An acidic protein surface poses an awkward problem for a binder. Carboxylates are well hydrated, so burying them is costly unless new partners replace the water, while the nonpolar side chains among them offer quite different chemistry. The site here, on an arsenate reductase from Flavobacteriaceae, was such a mixture, largely helical and rich in glutamate. All structures and binding effects below came from a prediction model, and none was measured in a laboratory.

Target sequence: MIVIYHNPDSKNSNSCLEILETSKHDTQKIKYQDKPLDAIKLQKIINILKISPLEIIRTNEPLWKEKFEHLIKSGVEFTDQEYIEIMIEHQELIERPIVINGQKAVIGKQSKKIFEISS

Starting antibody Fv: VH: EVQLQESGPSLVKPSQTLSLTCSVTGDTSLGAFISWIRKFPGNKLEYMGYIDLDGNTYYHPSLKSRISITRDTSKNQHYLQLSSVTTEDTATYYCANLMLDYWGEGTLVTVSA VL: DIVLTQSPATLSVTPGDSVSLSCRASQSIKLRLHWYQQKSHESPRLLIKYVSILHSGIPSRFSGSGSGTDFTLSINSVETEDFGMYFCQQSIQLPYTFGGGTKLEIK

Folding the sequences together gives this model.
């Protein structure tokens, strides 16, 4: 079963949903406003993607620029666990769509590569 | 809105093991990481340690031989054990999240014969 | 361990006064300095993260400044609910450490 963590306000997320709806795979849709990601699931996603937590953060969000951007530019180094706590508290910072099939995942505009995870 | 609540005995005899539970309710996703902090008489705060999402622990070096931090994710509970206590371990014990944004109410533990 | 030294130990004021509380670190902690309030019989309450970022729900009369080793918490026009203990805390390295506190009390 394919799971998509979805942002209905995102064109990339909606495009990914359309591709999945034309496929014959069973798909579970999770809208972040209805069911926010928890820390355990976010950690699993990051582990599958093999990326740093910072790479999943939407750094163009006003909240990021207001509260965190200058800290990083001033040399504050958040740990991976701290990034996860920040994103769990501020769900809008988490990049979506996130598409998972078992041990494979794609995120953001790379989500159009879902054919690489559907088999 | 996460709620953290410490529980355990309020009185422990010297040389015994202090055992405390931190129960996480409400938004339990915010309680996946738990730190333990204690406040001594005289307002001195000491960071004791944490457990991360992978089950790895950090312990304050002065406590490393006596402290154990564990959890049961199915119960949303975290546990502190401190062995071989003395009167110097008398303190109010708190649990909090990793970044110390949200704290429990605290529980006073007195170590006395 | 990084030692945080808070001064003054006690600050006696009348409601409406503006005050500044000092925290000095024994070595640079960059911007990883946080401020907490603790009233009698209560747990610590986060006021400010990373020197100057006001935590959600904290009144704007609280502000913070500094960097490196010298940090200040300011309260503009103290209100009666502000009396209590104030602690600074560093998160640059483990073990995290706290200052000895400043007691803000009514004159």
């Amino acid at each position: 079963m394919i799971v998509i963590y979805h942002n209905p306000d995102s064109k990339n997320s909606n495009s990914c949903l359309e591709i999945l709806e034309t496929s014959k795979h069973d798909t579970q849709k999770i809208k972040y406003q209805d069911k926010p990601l928890d820390a355990i699931k976010l950690q699993k996603i990051i582990n599958i993607l093999k990326i740093s937590p910072l790479e999943i953060i939407r750094t163009n969000e006003p909240l990021w620029k207001e509260k965190f951007e200058h800290l990083i530019k001033s040399g504050v180094e958040f740990t991976d666990q701290e990034y996860i706590e920040i994103m769990i508290e501020h769900q809008e910072l988490i990049e979506r769509p996130i598409v998972i099939n078992g041990q494979k995942a794609v995120i953001g505009k790379q989500s159009k590569k879902i054919f690489e995870i559907s088999s | 809105e996460v709620q953290l609540q410490e529980s355990g005995p309020s009185l422990v005899k010297p040389s015994q093991t202090l055992s405390l539970t931190c129960s996480v309710t409400g938004d339990t996703s915010l309680g996946a990481f738990i730190s333990w902090i204690r406040k001594f008489p005289g307002n001195k705060l000491e960071y004791m340690g944490y457990i991360d999402l992978d089950g790895n622990t950090y312990y304050h070096p002065s406590l490393k031989s006596r402290i154990s931090i564990t959890r049961d994710t199915s119960k949303n509970q975290h546990y502190l054990q401190l062995s071989s206590v003395t009167t110097e371990d008398t303190a109010t014990y708190y649990c909090a999240n990793l970044m110390l944004d949200y704290w429990g109410e605290g529980t006073l533990v007195t170590v006395s014969a | 361990d990084i030692v945080l030294t808070q001064s003054p130990a006690t600050l006696s004021v009348t409601p409406g006064d503006s005050v500044s509380l000092s925290c000095r670190a024994s070595q640079s902690i960059k911007l990883r300095l946080h401020w907490y309030q603790q009233k009698s019989h209560e747990s610590p309450r986060l006021l400010i993260k990373y020197v100057s970022i006001l935590h959600s729900g904290i009144p704007s009369r609280f502000s913070g400044s500094g960097s490196g080793t010298d940090f200040t918490l300011s309260i503009n026009s103290v209100e009666t609910e502000d009396f209590g203990m104030y602690f600074c805390q560093q998160s640059i390295q483990l073990p995290y450490t706290f200052g000895g506190g400043t007691k803000l009390e009514i004159k």

Numbering runs sequentially along each chain. Antibody residues are marked VH or VL, and unmarked residues belong to the target. Each trial was compared with the working design, the best one up to that point.

At the outset, VH CDR-H3 faced Glu82, Glu85 and Glu89, with CDR-H1 and CDR-H2 reaching toward Asp38, Ala39, Gln81 and Ile88. VL covered a more hydrophobic patch formed by Leu71, Val76 and Phe78.

## Trial 1: VH position 99

VH Met99 to His changed a CDR-H3 residue that lay against Glu82, Glu85 and Ile86 and hydrogen-bonded to Glu85 through its backbone. Predicted binding was reduced. Histidine bonded to Glu85 but no longer reached Ile86, and VH Asn97 and VH Leu98 lost their bonds to Glu85. Despite new contacts elsewhere, the rigid ring probably fitted this loop less well than flexible methionine.

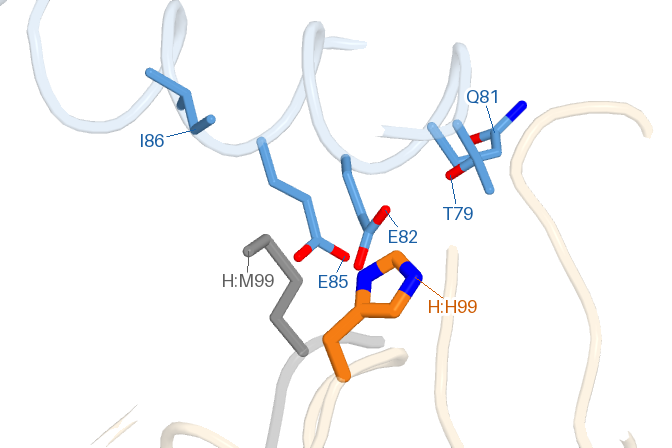
VH Met99 to His near Gln81, Glu82, Glu85 and Ile86, with the old side chain gray, the new one orange and target residues blue. Throughout, dashed lines are the polar contacts of just the one model drawn; some don't hold up in repeat predictions, and the text doesn't count them.

## Trial 2: VL position 55

VL His55 to Gln altered a CDR-L2 residue with no consistent target contact. Predicted binding was essentially unchanged, and the histidine stayed. Glutamine also found no partner, so there was apparently little to gain or lose.

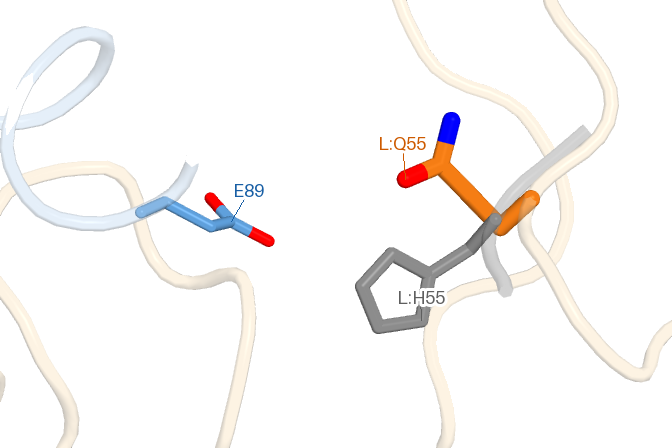
VL His55 to Gln, shown with target Glu89.

## Trial 3: the same position

VL His55 to Glu put a negative charge at that unengaged position. The mutation was predicted to be harmless, though it was not kept. Glutamate made no lasting contact, and presumably stayed far enough from the target's acids to avoid repulsion.

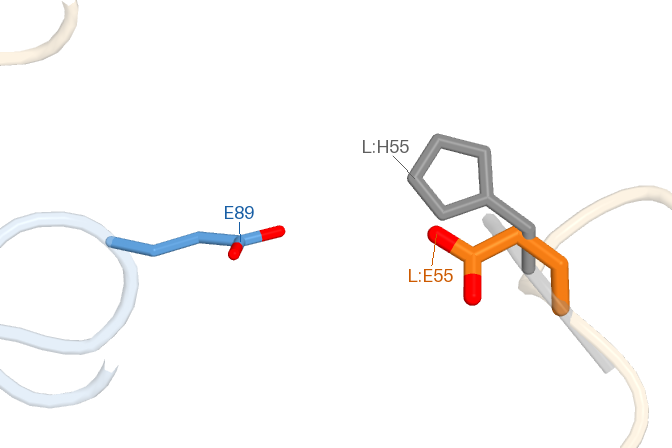
VL His55 to Glu, shown with target Glu89.

## Trial 4: VL positions 31 and 50

VL Leu31 to Ile was combined with VL Tyr50 to Val. The CDR-L1 leucine had touched Leu71 and Val76, and the CDR-L2 tyrosine Leu71 and Phe78. The pair came out behind in the prediction. Isoleucine traded Leu71 for Ser74, while valine lost Phe78. Poorer coverage of the hydrophobic patch was a likely cause, though the two mutations could not be judged separately.

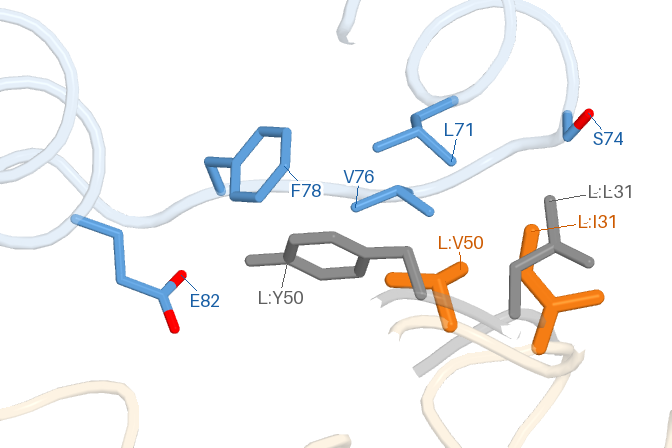
VL Leu31 to Ile and VL Tyr50 to Val near Leu71, Ser74, Val76 and Phe78.

## Trial 5: VH positions 33 and 102

VH Phe33 to Glu came with VH Tyr102 to Asn. The CDR-H1 phenylalanine had rested on Gln81, Ile84 and Glu85, whereas the CDR-H3 tyrosine had no regular contact. The result was a large predicted loss. The complex could not be modelled reliably, leaving no contacts to interpret. A carboxylate beside Glu85 was a plausible culprit, but the asparagine may have contributed.

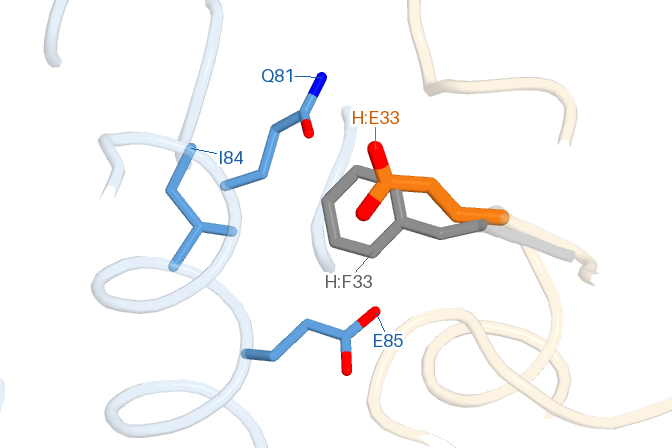
VH Phe33 to Glu near Gln81, Ile84 and Glu85.

## Trial 6: VH positions 30 and 33

VH Leu30 to Met, in CDR-H1 against Ile88 and Glu89, was paired with VH Phe33 to His, against Gln81, Ile84 and Glu85. Predicted binding stayed about level, and neither was adopted. Methionine preserved the leucine's contacts. Histidine gave up Ile84 and Glu85 but hydrogen-bonded to Gln81, and neighbouring residues picked up Ala39 and Ile40. These changes may have cancelled out.

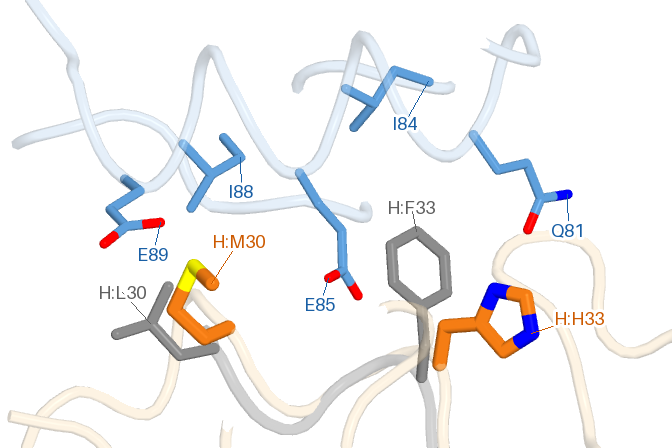
VH Leu30 to Met and VH Phe33 to His near Gln81, Ile84, Glu85, Ile88 and Glu89.

## Trial 7: VH position 101 and VL position 50

VH Asp101 to Pro removed a CDR-H3 negative charge close to Glu85 and Glu89, while VL Tyr50 to Gln removed the ring over Leu71 and Phe78. This variant was a far poorer predicted binder, with no dependable placement on the target. Proline may have distorted the loop, glutamine may have suited the hydrophobic patch badly, or both.

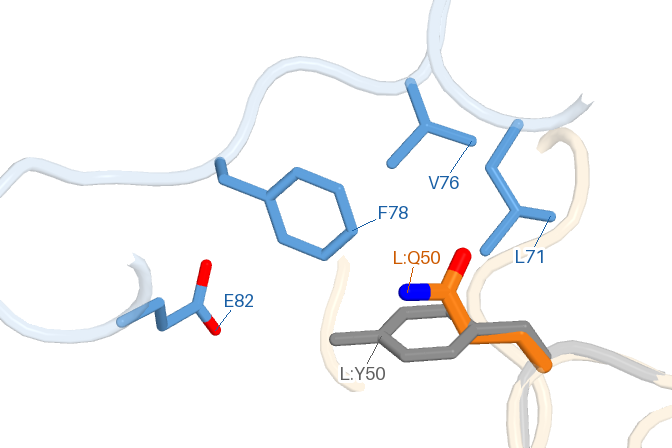
VL Tyr50 to Gln, overlaid on the earlier design's pose, near Leu71, Val76, Phe78 and Glu82.

## Trial 8: VH position 102

VH Tyr102 to Val shrank a side chain that had no persistent target contact. The prediction barely moved, and tyrosine was retained. Valine made no contact either. VH Ala32 gained Ile40, while VH Leu98 and VH Met99 lost their backbone bonds to Glu85, so losing those bonds did not always carry a visible cost.

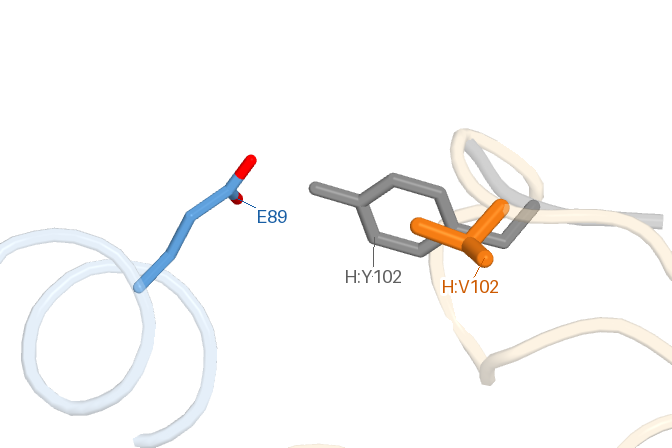
VH Tyr102 to Val, shown with target Glu89.

## Trial 9: VH positions 30 and 101

VH Leu30 to Arg replaced the residue touching Ile88 and Glu89, and VH Asp101 to Ser replaced the acid near Glu85 and Glu89. Together they gave a predicted gain and entered the working design. Arginine kept the Ile88 contact, and serine hydrogen-bonded to Glu89 where aspartate had opposed it. Both made the binder less negative, which probably suited this acidic surface, but their individual shares were unknown.

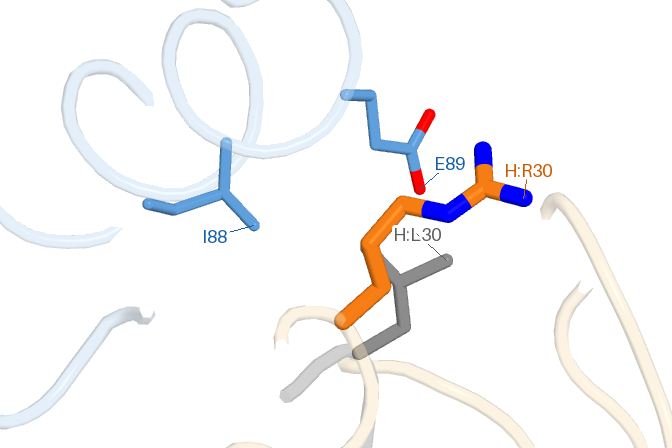
VH Leu30 to Arg near Ile88 and Glu89.

## Trial 10: VH position 33

VH Phe33 to Ile exchanged the ring lying on Gln81, Ile84 and Glu85 for a smaller, branched side chain. It came out ahead in the prediction and was carried forward. Isoleucine touched only Gln81. VH Tyr102 took over the Glu89 hydrogen bond from VH Ser101, and VH Thr73 left Ile40. Less bulk may have let the surfaces settle together, but the contacts did not clearly explain the gain.

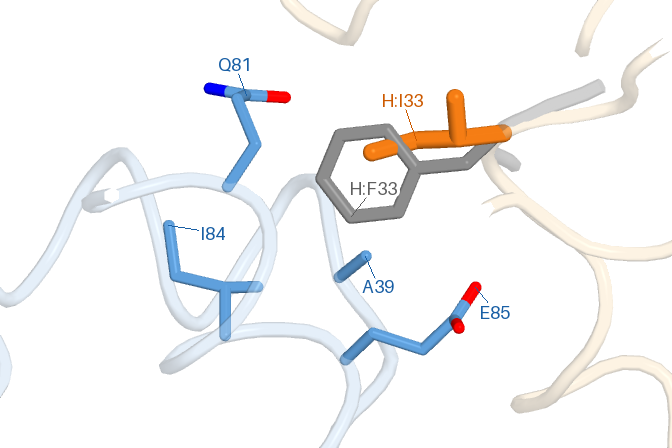
VH Phe33 to Ile near Ala39, Gln81, Ile84 and Glu85.

## Trial 11: VL position 32

VL Arg32 to Ser removed a CDR-L1 side chain that formed a salt bridge with Glu82 and a hydrogen bond to the Glu77 backbone. This was predicted to be harmless but brought no advantage, so arginine remained. Serine only grazed Val76, which VL Leu31 no longer touched, while VL Tyr96 gained a hydrogen bond to Glu82. That substitute may have compensated, and salt bridges often yield little once the cost of shedding water is paid.

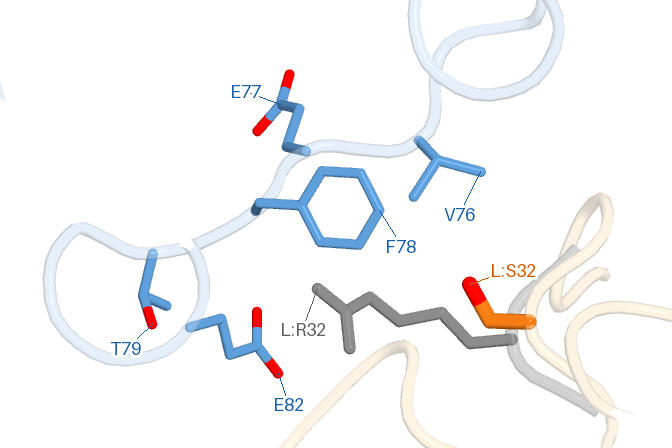
VL Arg32 to Ser near Val76, Glu77, Phe78 and Glu82.

## Trial 12: VL position 53

VL Ile53 to Leu reshaped a CDR-L2 residue then in contact with Leu71. There was no appreciable predicted gain or loss, and the working design stood. Leucine leaned on Lys67 instead, and VL Leu31 reached Ser74. This part of the interface seemed to accept either isomer.

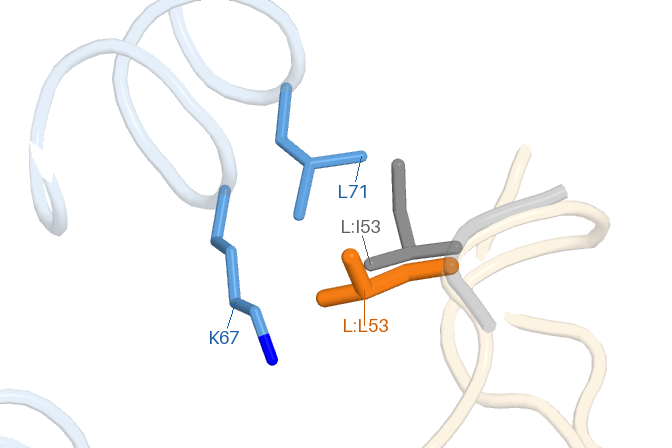
VL Ile53 to Leu near Lys67 and Leu71.

## Trial 13: VH position 29

VH Ser29 to Ala removed the hydroxyl from a CDR-H1 residue touching Asp38. Predicted binding was improved, and the mutation joined the working design. Alanine itself had no stable contact, but VH Asp27 and VH Thr28 now met Pro36, and the threonine also reached Ile88. VH Arg30 gave up a salt bridge it had acquired with Glu89 and paired with Asp38. The benefit probably came indirectly, through repositioning of the loop.

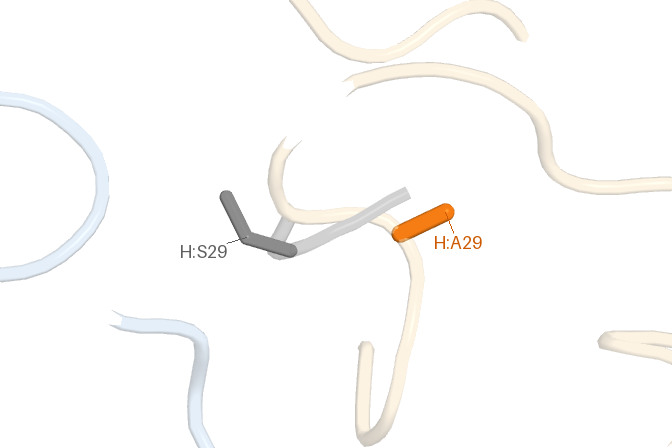
VH Ser29 to Ala, with the old binder overlaid on the new pose and no target residue near enough to draw.

## Trial 14: VH positions 28 and 30

VH Thr28 to Ser was tried with VH Arg30 to Leu. Threonine had touched Pro36, Asp38 and Ile88. Arginine, although near the positive Lys41, had a salt bridge with Asp38, contact with Ile40 and a backbone hydrogen bond to Ala39. The combination was predicted to be harmful. Serine lost hold of the target, leucine touched only Glu89, VH Asp27 left Pro36, and VH Leu53 left Ile40 and Gln43. The CDR-H1 arrangement appeared to depend on one or both of the replaced residues.

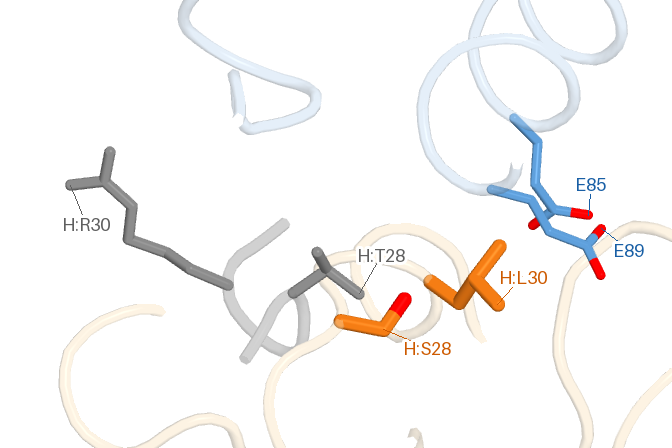
VH Thr28 to Ser and VH Arg30 to Leu, with the old binder overlaid on the new pose, near Glu85 and Glu89.

## Trial 15: VH position 34

VH Ile34 to Val shortened a CDR-H1 residue that did not engage the target. Predicted binding was much the same, and isoleucine was kept. Valine likewise stayed out of the interface, which probably explained the tolerance, although VH Leu53 lost contact with Ile40.

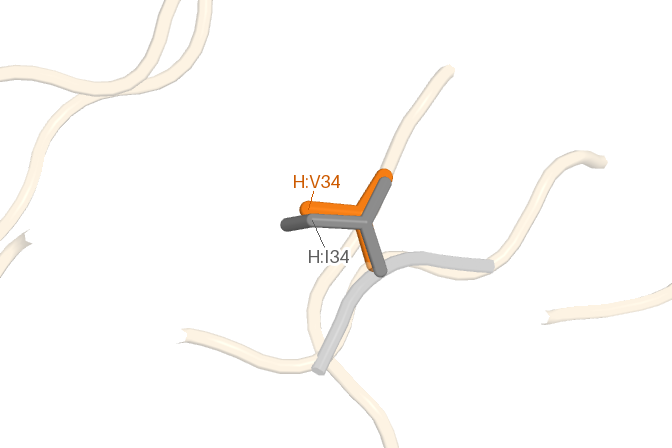
VH Ile34 to Val, with no target residue near enough to draw.

## Trial 16: VL position 50

VL Tyr50 to His put a smaller ring in place of the one covering Leu71 and Phe78. The variant finished level in the prediction and was not adopted. Histidine preserved both contacts, suggesting that a flat ring mattered more here than the tyrosine hydroxyl.

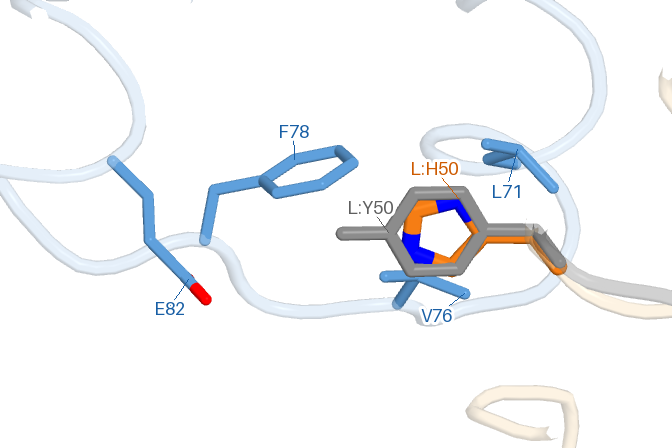
VL Tyr50 to His near Leu71, Val76, Phe78 and Glu82.

## What the predictions favor

The best design came from trial 13 and carried VH Ser29 to Ala, VH Leu30 to Arg, VH Phe33 to Ile and VH Asp101 to Ser. It was a far better predicted binder than the starting antibody, with a confidently modelled interface.

Its sequence: VH: EVQLQESGPSLVKPSQTLSLTCSVTGDTARGAIISWIRKFPGNKLEYMGYIDLDGNTYYHPSLKSRISITRDTSKNQHYLQLSSVTTEDTATYYCANLMLSYWGEGTLVTVSA VL: DIVLTQSPATLSVTPGDSVSLSCRASQSIKLRLHWYQQKSHESPRLLIKYVSILHSGIPSRFSGSGSGTDFTLSINSVETEDFGMYFCQQSIQLPYTFGGGTKLEIK

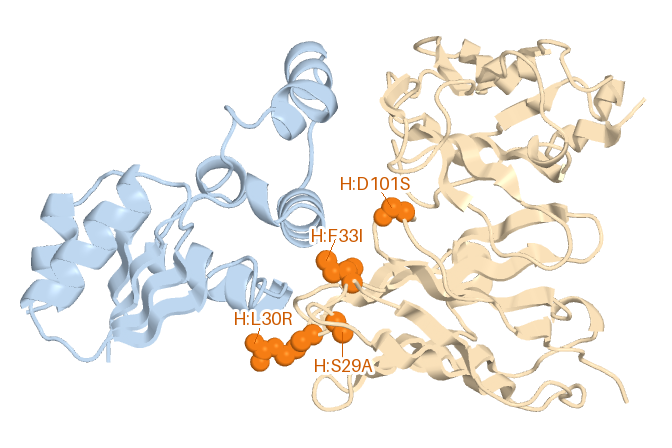
The whole final complex, with the target pale blue, the binder pale orange and side chains that differ from the start as orange spheres.

At the acidic centre, the predictions favored neutral hydrogen-bond donors: VH Asn97 for Glu85 and Glu89, and VH Ser101 for Glu89. Beside them, flexible, nonpolar VH Met99 reached Ile86 and was preferred to histidine. In CDR-H1 they favored alanine at VH 29 and a compact hydrophobic side chain at VH 33, with VH Thr28 against Pro36 and VH Arg30 paired with Asp38, although those last two were never tested singly. CDR-H2 supplied hydrogen bonds to Gln81, but was not varied.

Over the hydrophobic patch, the predictions favored a ring at VL 50, either tyrosine or histidine, flanked by aliphatic residues at VL 31 and VL 53. The salt bridge from VL Arg32 was dispensable, and VL 55 and VH 34 tolerated the changes tried.

The features to avoid, inferred from paired mutations and therefore less certain, were acids facing Glu85 and Glu89 at VH 33 or VH 101, proline at VH 101, and valine or glutamine in place of the ring at VL 50.